Client: How can a small protein grip a helical surface where charged arginines lie among glycines and greasy side chains?

Consultant: It has to reconcile close packing with charge pairing. Here that surface belongs to a biliverdin-producing heme oxygenase from Sphingosinicellaceae. Every structure and outcome we discuss is a computational prediction, not an assay result.

Client: The target is: MTETALGAFSTVAMNPSLRHELRVATADVHARLHLHAGLAAVAAERIDVSGYRQLLLRLYGFYLPFENAAGLEPVRSGWLATDLTALATPESRLATAALCATLPRLDSPQAVLGAMYVVEGSALGGRGLARQLNCILGDATLSGRRFFASDGVDTGRAWRAFVDRIDRVANRDRKIVIDAAIETFCCFETWMDGWEAAGNA

The starting minibinder is: MLTKKQKKYLEKLIKKYYKELVEEEKKEGIKYNSYELQQKIIKKLAKKYNYDDVMDFYVYLLEKYDEFLDYMDKLR

Folding the sequences together gives this model.
Amino acid sequence: MTETALGAFSTVAMNPSLRHELRVATADVHARLHLHAGLAAVAAERIDVSGYRQLLLRLYGFYLPFENAAGLEPVRSGWLATDLTALATPESRLATAALCATLPRLDSPQAVLGAMYVVEGSALGGRGLARQLNCILGDATLSGRRFFASDGVDTGRAWRAFVDRIDRVANRDRKIVIDAAIETFCCFETWMDGWEAAGNA
Amino acid sequence: MLTKKQKKYLEKLIKKYYKELVEEEKKEGIKYNSYELQQKIIKKLAKKYNYDDVMDFYVYLLEKYDEFLDYMDKLR
Repeated sequence: MTETALGAFSTVAMNPSLRHELRVATADVHARLHLHAGLAAVAAERIDVSGYRQLLLRLYGFYLPFENAAGLEPVRSGWLATDLTALATPESRLATAALCATLPRLDSPQAVLGAMYVVEGSALGGRGLARQLNCILGDATLSGRRFFASDGVDTGRAWRAFVDRIDRVANRDRKIVIDAAIETFCCFETWMDGWEAAGNA
Repeated sequence: MLTKKQKKYLEKLIKKYYKELVEEEKKEGIKYNSYELQQKIIKKLAKKYNYDDVMDFYVYLLEKYDEFLDYMDKLR
């Protein structure tokens, strides 16, 4: 394979695009989230059904209030609720699930867009983890893994539409978008760190 | 969006990286799980391209993941 074959792809030189700034600004917290014990257990194929249920309940406790506060359709919280039901989780457990009270500020379209960077990026990462759940769910079903598998959503198309919106952000609004993305990652990280303490009740 | 030509090039590149990973497995006496393989491929692509292009390739890799794992199994 020659270097000429690399010219088949349009590459953007390192430049100050908003996408680049978002990636740089969130890299450290993103790397720390890969070390989260529940997500790492999924990645290693060592999570059991009880631990997976607790992980989904923790995720539900973030996405439910997050989607409501952001004015978003309850897509991911809906997938999480469906997965929990598929795992025979009592409705009373969902109704009393701990909910994240410390959310990022979501008071402008630009802030919501920044928060959505976290959501859309984590959806792609979740797709990478969906197969690791075969050890407890089998290999041919979305049942129990709709959240991680994005329930048939074309994540590539969704990501591209999101990137187009990011690329149109006016320079004066870039800081709002970046700050919201960082804040969303940090809120999510802090919430997820409580996973083991909350799950033993 | 990746073109048909870009997808064909990407397929060849990913298969090349899987061959390198099989050699690494033999040398180290280990066997990577499917998530580990995915992460190693993404790291190799990130080294070649900036992050934004890697996300497009990541989506492609996920859509074809079972096919690439079958290829990997034939190499082992």

What does the binder change p.Gln38Arg do to engagement?

Consultant: Predicted engagement is weaker. In helix 2, Arg38 merely repeats the glutamine's packing and backbone hydrogen bond with target Gly128, while binder Asn50 loses target Val12. The added charge seems to buy nothing in this pose, so the starting design stays.

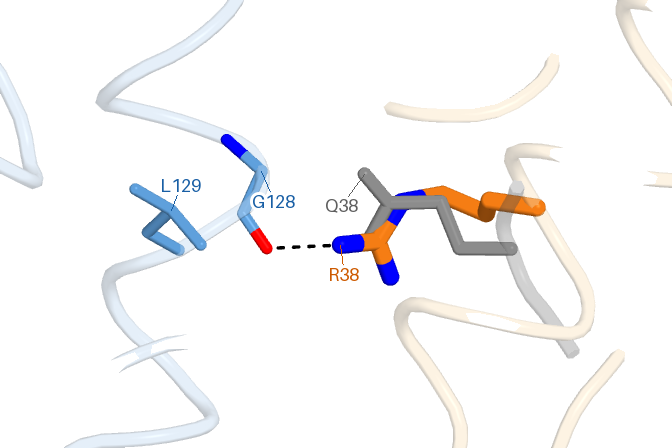
The change p.Gln38Arg near target Gly128 and Leu129, with the old side chain gray, the new one orange and target residues blue. Each close-up shows one of several predicted models, with close polar atoms joined by dashes; the text counts only contacts that most of the models share.

Client: Do p.Lys5Arg, p.Val59Ala and p.Leu69Ala together strengthen the hold?

Consultant: Yes, in the prediction, and all three carry forward. Position 5 has no lasting target contact either way. In helix 3, Ala59 rests against target Leu124 where valine met Gly156; in helix 4, Ala69 gives up leucine's contact with target Arg131. Smaller side chains may let the helices settle, but no single change can take the credit.

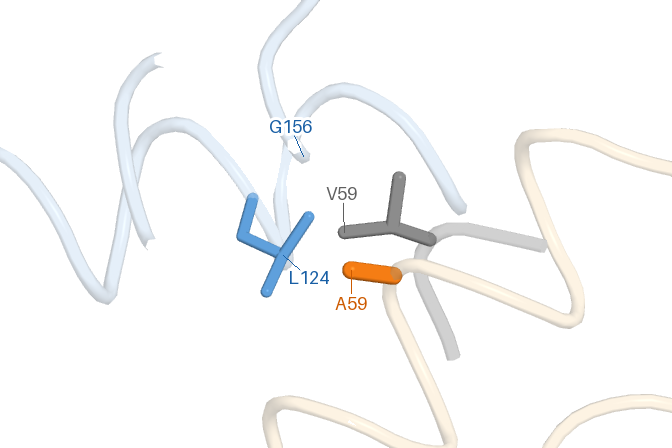
The change p.Val59Ala with target Leu124 and Gly156.

Client: Would p.Lys40Ala, p.Leu62Phe and p.Glu63Ser be worth keeping?

Consultant: No, predicted binding declines sharply, and no reliable pose emerges. Of the original residues, only Leu62 steadily touches the target, at Leu124 and Arg127. This step cannot identify the culprit.

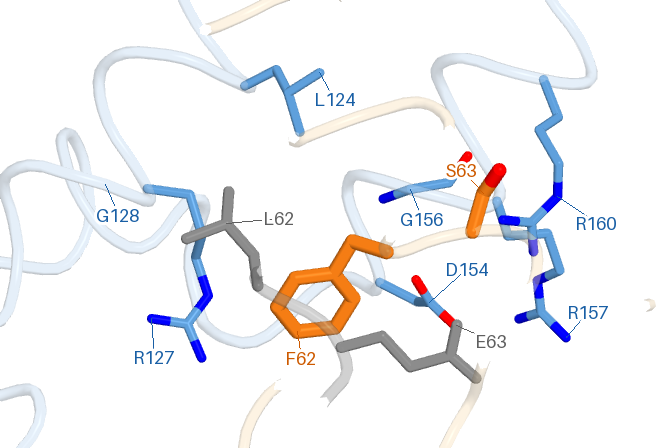
The changes p.Leu62Phe and p.Glu63Ser, overlaid on the earlier pose, near target Leu124, Arg127 and Arg160.

Client: Would p.Asn33Ala, p.Tyr35Trp and p.Ala59Gly make the binder worse or better?

Consultant: Much worse, by prediction, with its placement uncertain. Alanine cannot reproduce Asn33's side-chain hydrogen bonding, where the partners are target Ala43 and Gln132. Tryptophan may crowd Tyr35's seat among target Ala43, Gly128, Leu129 and Gln132, and glycine may loosen helix 3. All are dropped.

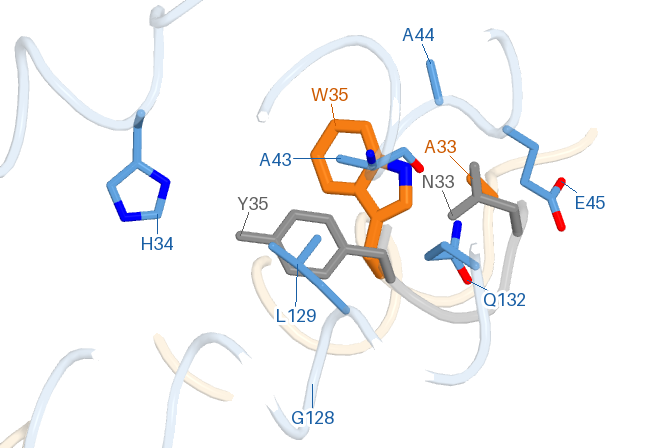
The changes p.Tyr35Trp and p.Asn33Ala, overlaid on the earlier pose, near target Ala43, Leu129 and Gln132.

Client: Does p.Tyr9Glu give a better or a worse binder?

Consultant: A better one in the model, and it becomes the best design so far. Neither residue holds a steady target contact from helix 1, so the effect looks indirect. The pose shifts: binder Tyr35 gains a hydrogen bond to the target's Gly125 backbone, Asp56 bonds to target Trp159, and Ala59 settles against that ring.

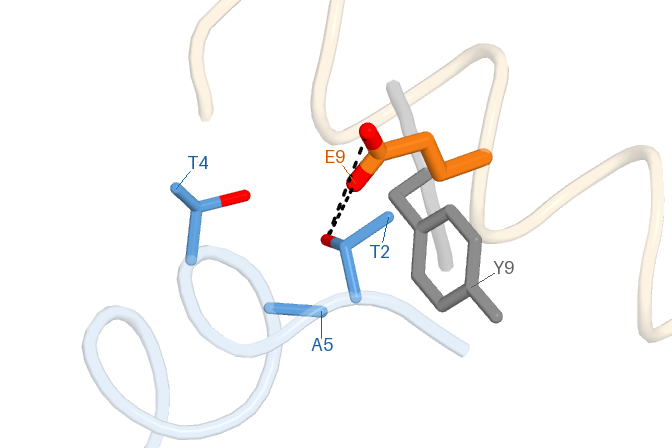
The change p.Tyr9Glu near target Thr2, Thr4 and Ala5, with the old binder overlaid on the new pose.

Client: On this background, does p.Gln38Arg reduce the hold?

Consultant: No, the predicted hold is firmer, and the change is kept. By now Gln38 has no steady partner, whereas Arg38 hydrogen-bonds to target Gln132 and the Gly128 backbone. The pose moves again, bringing binder Ala69 against target Arg131 and Asp70 into a salt bridge with it. These gains apparently outweigh Arg38's closeness to that same positive charge. A substitution's value can depend on its background.

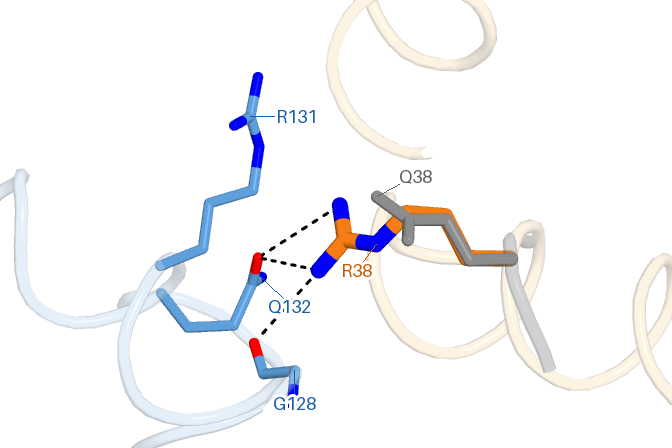
The change p.Gln38Arg with target Gly128, Arg131 and Gln132.

Client: What follows from p.Asn33Gly?

Consultant: Probably weaker engagement, so Asn33 stays. This loop residue leans on target Ala44, and glycine loses that touch. Despite new contacts elsewhere, binder Ala69, Asp70 and Asp73 all let go of target Arg131. A more flexible loop may position the binder less well.

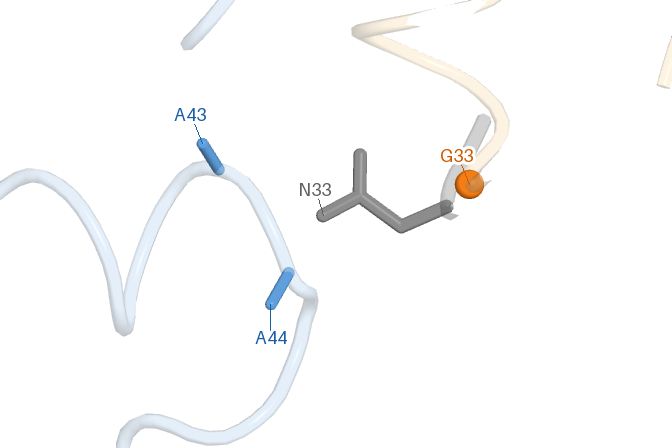
The change p.Asn33Gly beside target Ala43 and Ala44.

Client: Does p.Asp56Arg strengthen the hold?

Consultant: No, predicted binding is far weaker, without a dependable pose. From helix 3, Asp56 forms a salt bridge with target Arg19 and a hydrogen bond with Trp159. Reversing its charge presumably turns attraction into repulsion, so the aspartate stays.

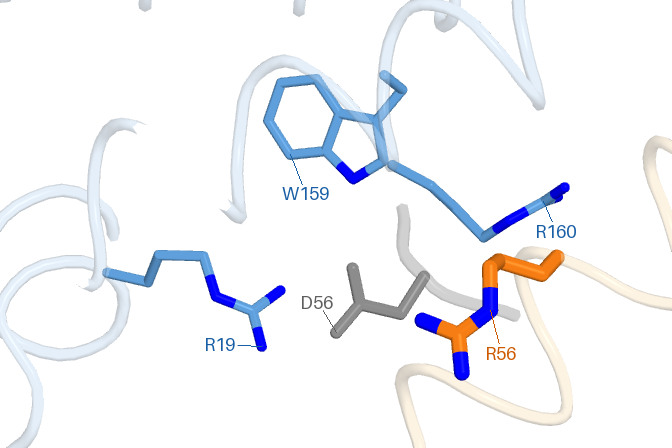
The change p.Asp56Arg, overlaid on the earlier pose, near target Arg19, Trp159 and Arg160.

Client: Would p.Met55Asn be worth adopting?

Consultant: Not especially; predicted binding barely moves. Met55, also in helix 3, lies against target Gly121, Leu124 and Trp159. The shorter, polar asparagine keeps Leu124 and Trp159, suggesting that reaching Gly121 is dispensable. Methionine remains.

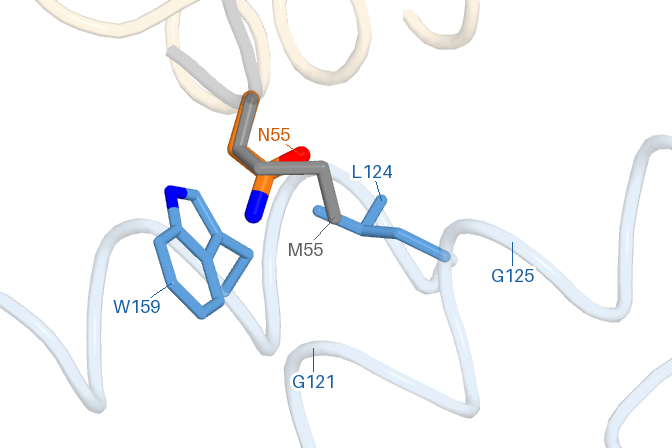
The change p.Met55Asn among target Gly121, Leu124 and Trp159.

Client: Would p.Leu62Phe alone make things worse or better?

Consultant: Neither, the model suggests. Leu62 now only grazes target Leu124, Arg127, Thr155 and Gly156. The larger ring sits against Leu124 and Arg127, but extra contact brings no clear benefit, and leucine stays.

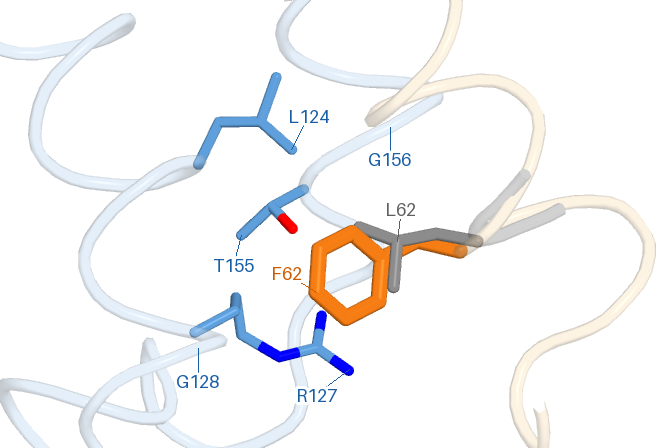
The change p.Leu62Phe near target Leu124, Arg127, Thr155 and Gly156.

Client: How would you assess p.Ala69His?

Consultant: It gives a worse binder in the prediction and is dropped. Both side chains touch target Arg131, so the contacts don't explain the loss. Perhaps the bulkier ring fits less comfortably there.

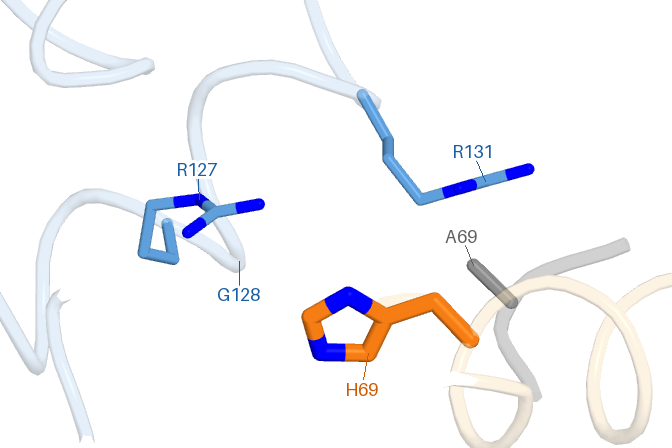
The change p.Ala69His near target Arg127, Gly128 and Arg131.

Client: Do p.Asn33Met, p.Tyr35Phe and p.Met55Asp reduce the hold?

Consultant: Yes, the predicted hold falls steeply, and no convincing complex forms. Phenylalanine lacks the hydroxyl that can bond to the target's Gly125 backbone, aspartate brings charge to greasy target Leu124 and Trp159, and methionine alters the loop beside target Ala44. Any could contribute; none is kept.

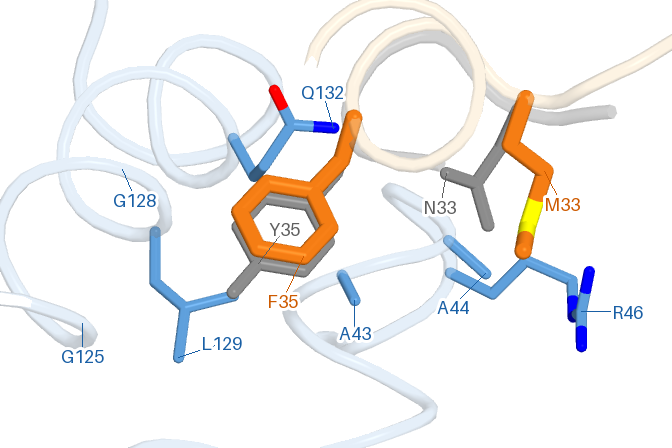
The changes p.Tyr35Phe and p.Asn33Met near target Ala43, Ala44, Gly125 and Gln132.

Client: What should I expect from p.Arg38Lys, p.Asp56Ile and p.Ala69Asp?

Consultant: Probably much weaker engagement, with no trustworthy pose, so we set them aside. Lysine may not reproduce Arg38's bonds to target Gly128 and Gln132, and isoleucine cannot pair with target Arg19. Asp69 might attract target Arg131, but it does not rescue this combination.

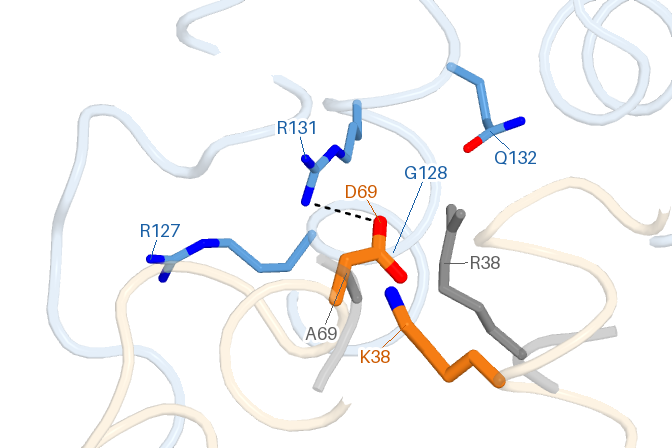
The changes p.Arg38Lys and p.Ala69Asp near target Gly128, Arg131 and Gln132.

Client: Do p.Tyr58Leu, p.Asp70Asn and p.Asp73Thr strengthen binding?

Consultant: No, modelled binding is far weaker and the pose is unresolved. This step removes the Tyr58 ring from target Leu124 and neutralizes the helix 4 aspartates that pair with target Arg131. Lost packing and lost charge cannot be separated here. The original residues stay.

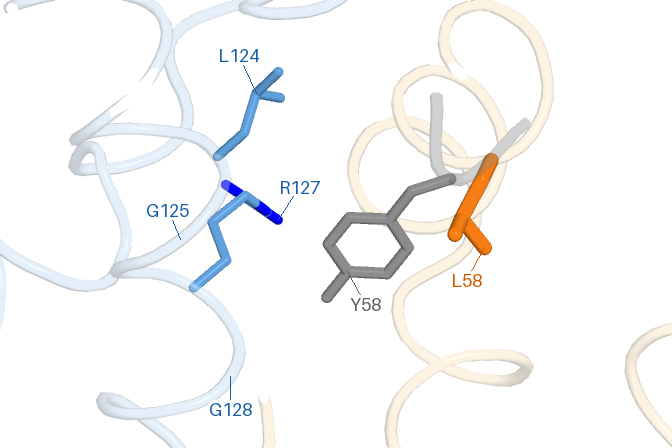
The change p.Tyr58Leu near target Leu124, Gly125, Arg127 and Gly128.

Client: Would p.Tyr35Val be worth keeping?

Consultant: No, predicted binding drops heavily. Valine still touches target Ala43 and Gln132, but loses Gly128, Leu129 and the hydrogen bond to Gly125. Binder Ala69 and Asp70 also release target Arg131. Since this change stands alone, it suggests that tyrosine's reach helps seat the wider interface.

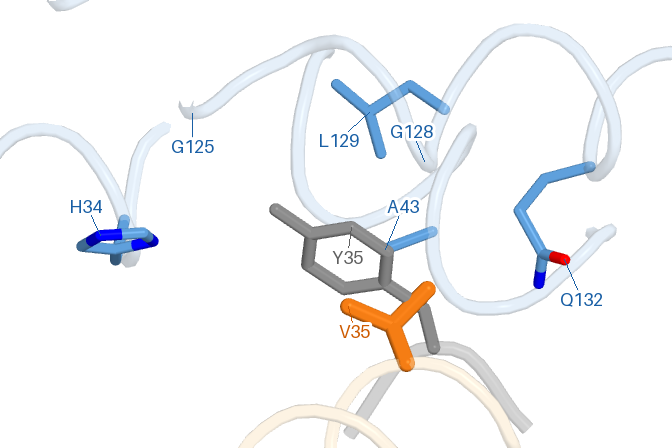
The change p.Tyr35Val among target Ala43, Gly125, Gly128, Leu129 and Gln132.

Client: Would p.Tyr35Val with p.Met55Val and p.Ala69Trp be worse or better than the best design so far?

Consultant: Far worse, as computed, with no credible placement. Valine at 35 is already costly alone. Shortening Met55 beside target Trp159 and adding bulk beside target Arg131 offer no rescue, and the set is discarded.

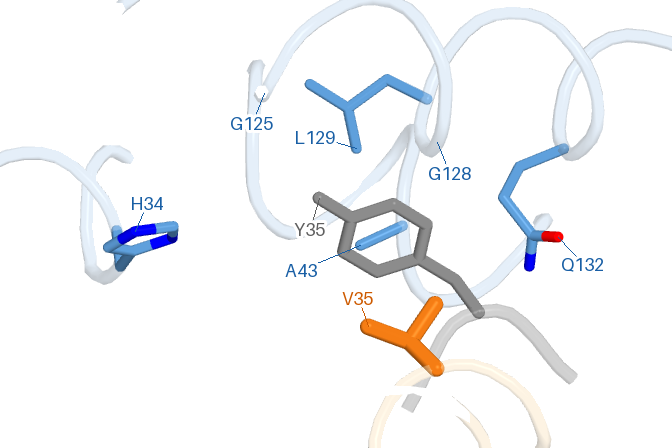
The change p.Tyr35Val near target His34, Ala43, Leu129 and Gln132.

Client: What kind of binder results from p.Tyr35Gln, p.Glu63Lys and p.Ala69Lys?

Consultant: A much worse one, by prediction, with no settled pose. Glutamine can hydrogen-bond but lacks tyrosine's broad ring. Lys63 replaces a salt bridge to target Arg160 with like charge, and Lys69 puts positive charge by target Arg131. Each is a plausible liability, and none carries forward.

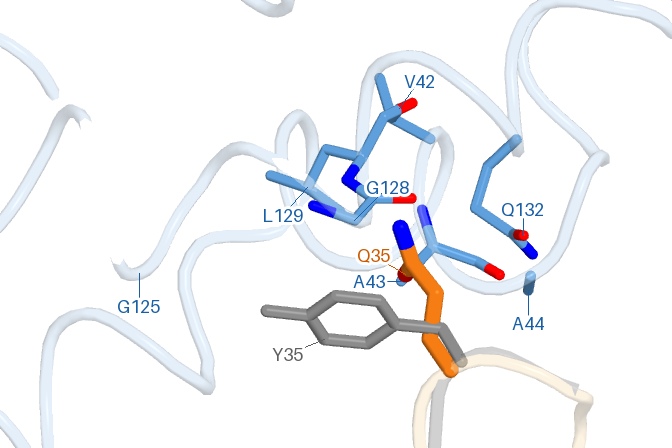
The change p.Tyr35Gln, overlaid on the earlier pose, near target Ala43, Gly125, Leu129 and Gln132.

Client: Does p.Leu62Ile reduce the hold?

Consultant: No, the predicted hold is essentially unaffected. Isoleucine rests on target Gly156, which leucine only brushes. As with phenylalanine, a different hydrophobic shape seems tolerated without reward, so Leu62 remains.

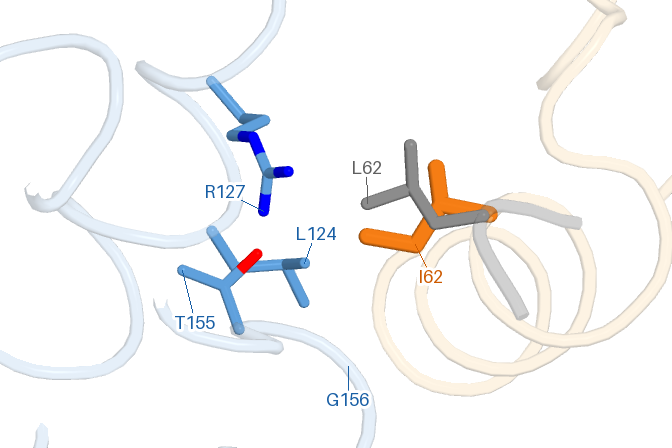
The change p.Leu62Ile near target Leu124, Arg127, Thr155 and Gly156.

Client: Which design comes out best overall?

Consultant: The one combining p.Lys5Arg, p.Tyr9Glu, p.Gln38Arg, p.Val59Ala and p.Leu69Ala. It is predicted to bind far better than the start, with a confidently modelled interface.

Its sequence is: MLTKRQKKELEKLIKKYYKELVEEEKKEGIKYNSYELRQKIIKKLAKKYNYDDVMDFYAYLLEKYDEFADYMDKLR

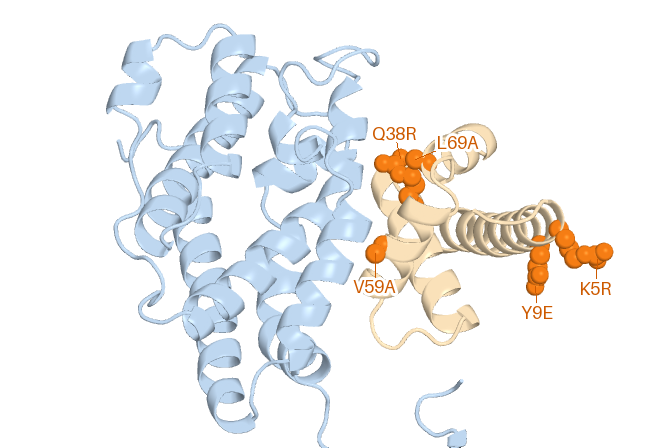
The whole final complex, with the target pale blue, the binder pale orange and side chains that differ from the start as orange spheres.

Client: So what does this target want from a binder?

Consultant: The predictions favor tyrosine at binder position 35, lying across target Ala43, Gly128, Leu129 and Gln132 and bonding to the Gly125 backbone. Nearby, they favor Asn33 over glycine, and Arg38 once the pose lets it bond to target Gly128 and Gln132. Away from the contacts, Glu9 is preferred to tyrosine.

Acidic binder residues meet the target's arginines: Asp56 with Arg19, Asp53 with Arg23, Glu63 with Arg160, and Asp70 and Asp73 with Arg131. Only Asp56 among these is tested alone. Binder Met55, Tyr58 and the small Ala59 cover the target's Leu124 and Trp159 patch, while position 55 also accepts asparagine and 62 accepts other hydrophobic shapes.

The predictions argue against shrinking Tyr35, making position 56 positive, or swapping the small Ala69 for histidine. More tentatively, since those changes come in groups, they discourage removing the other acids that face the target's arginines.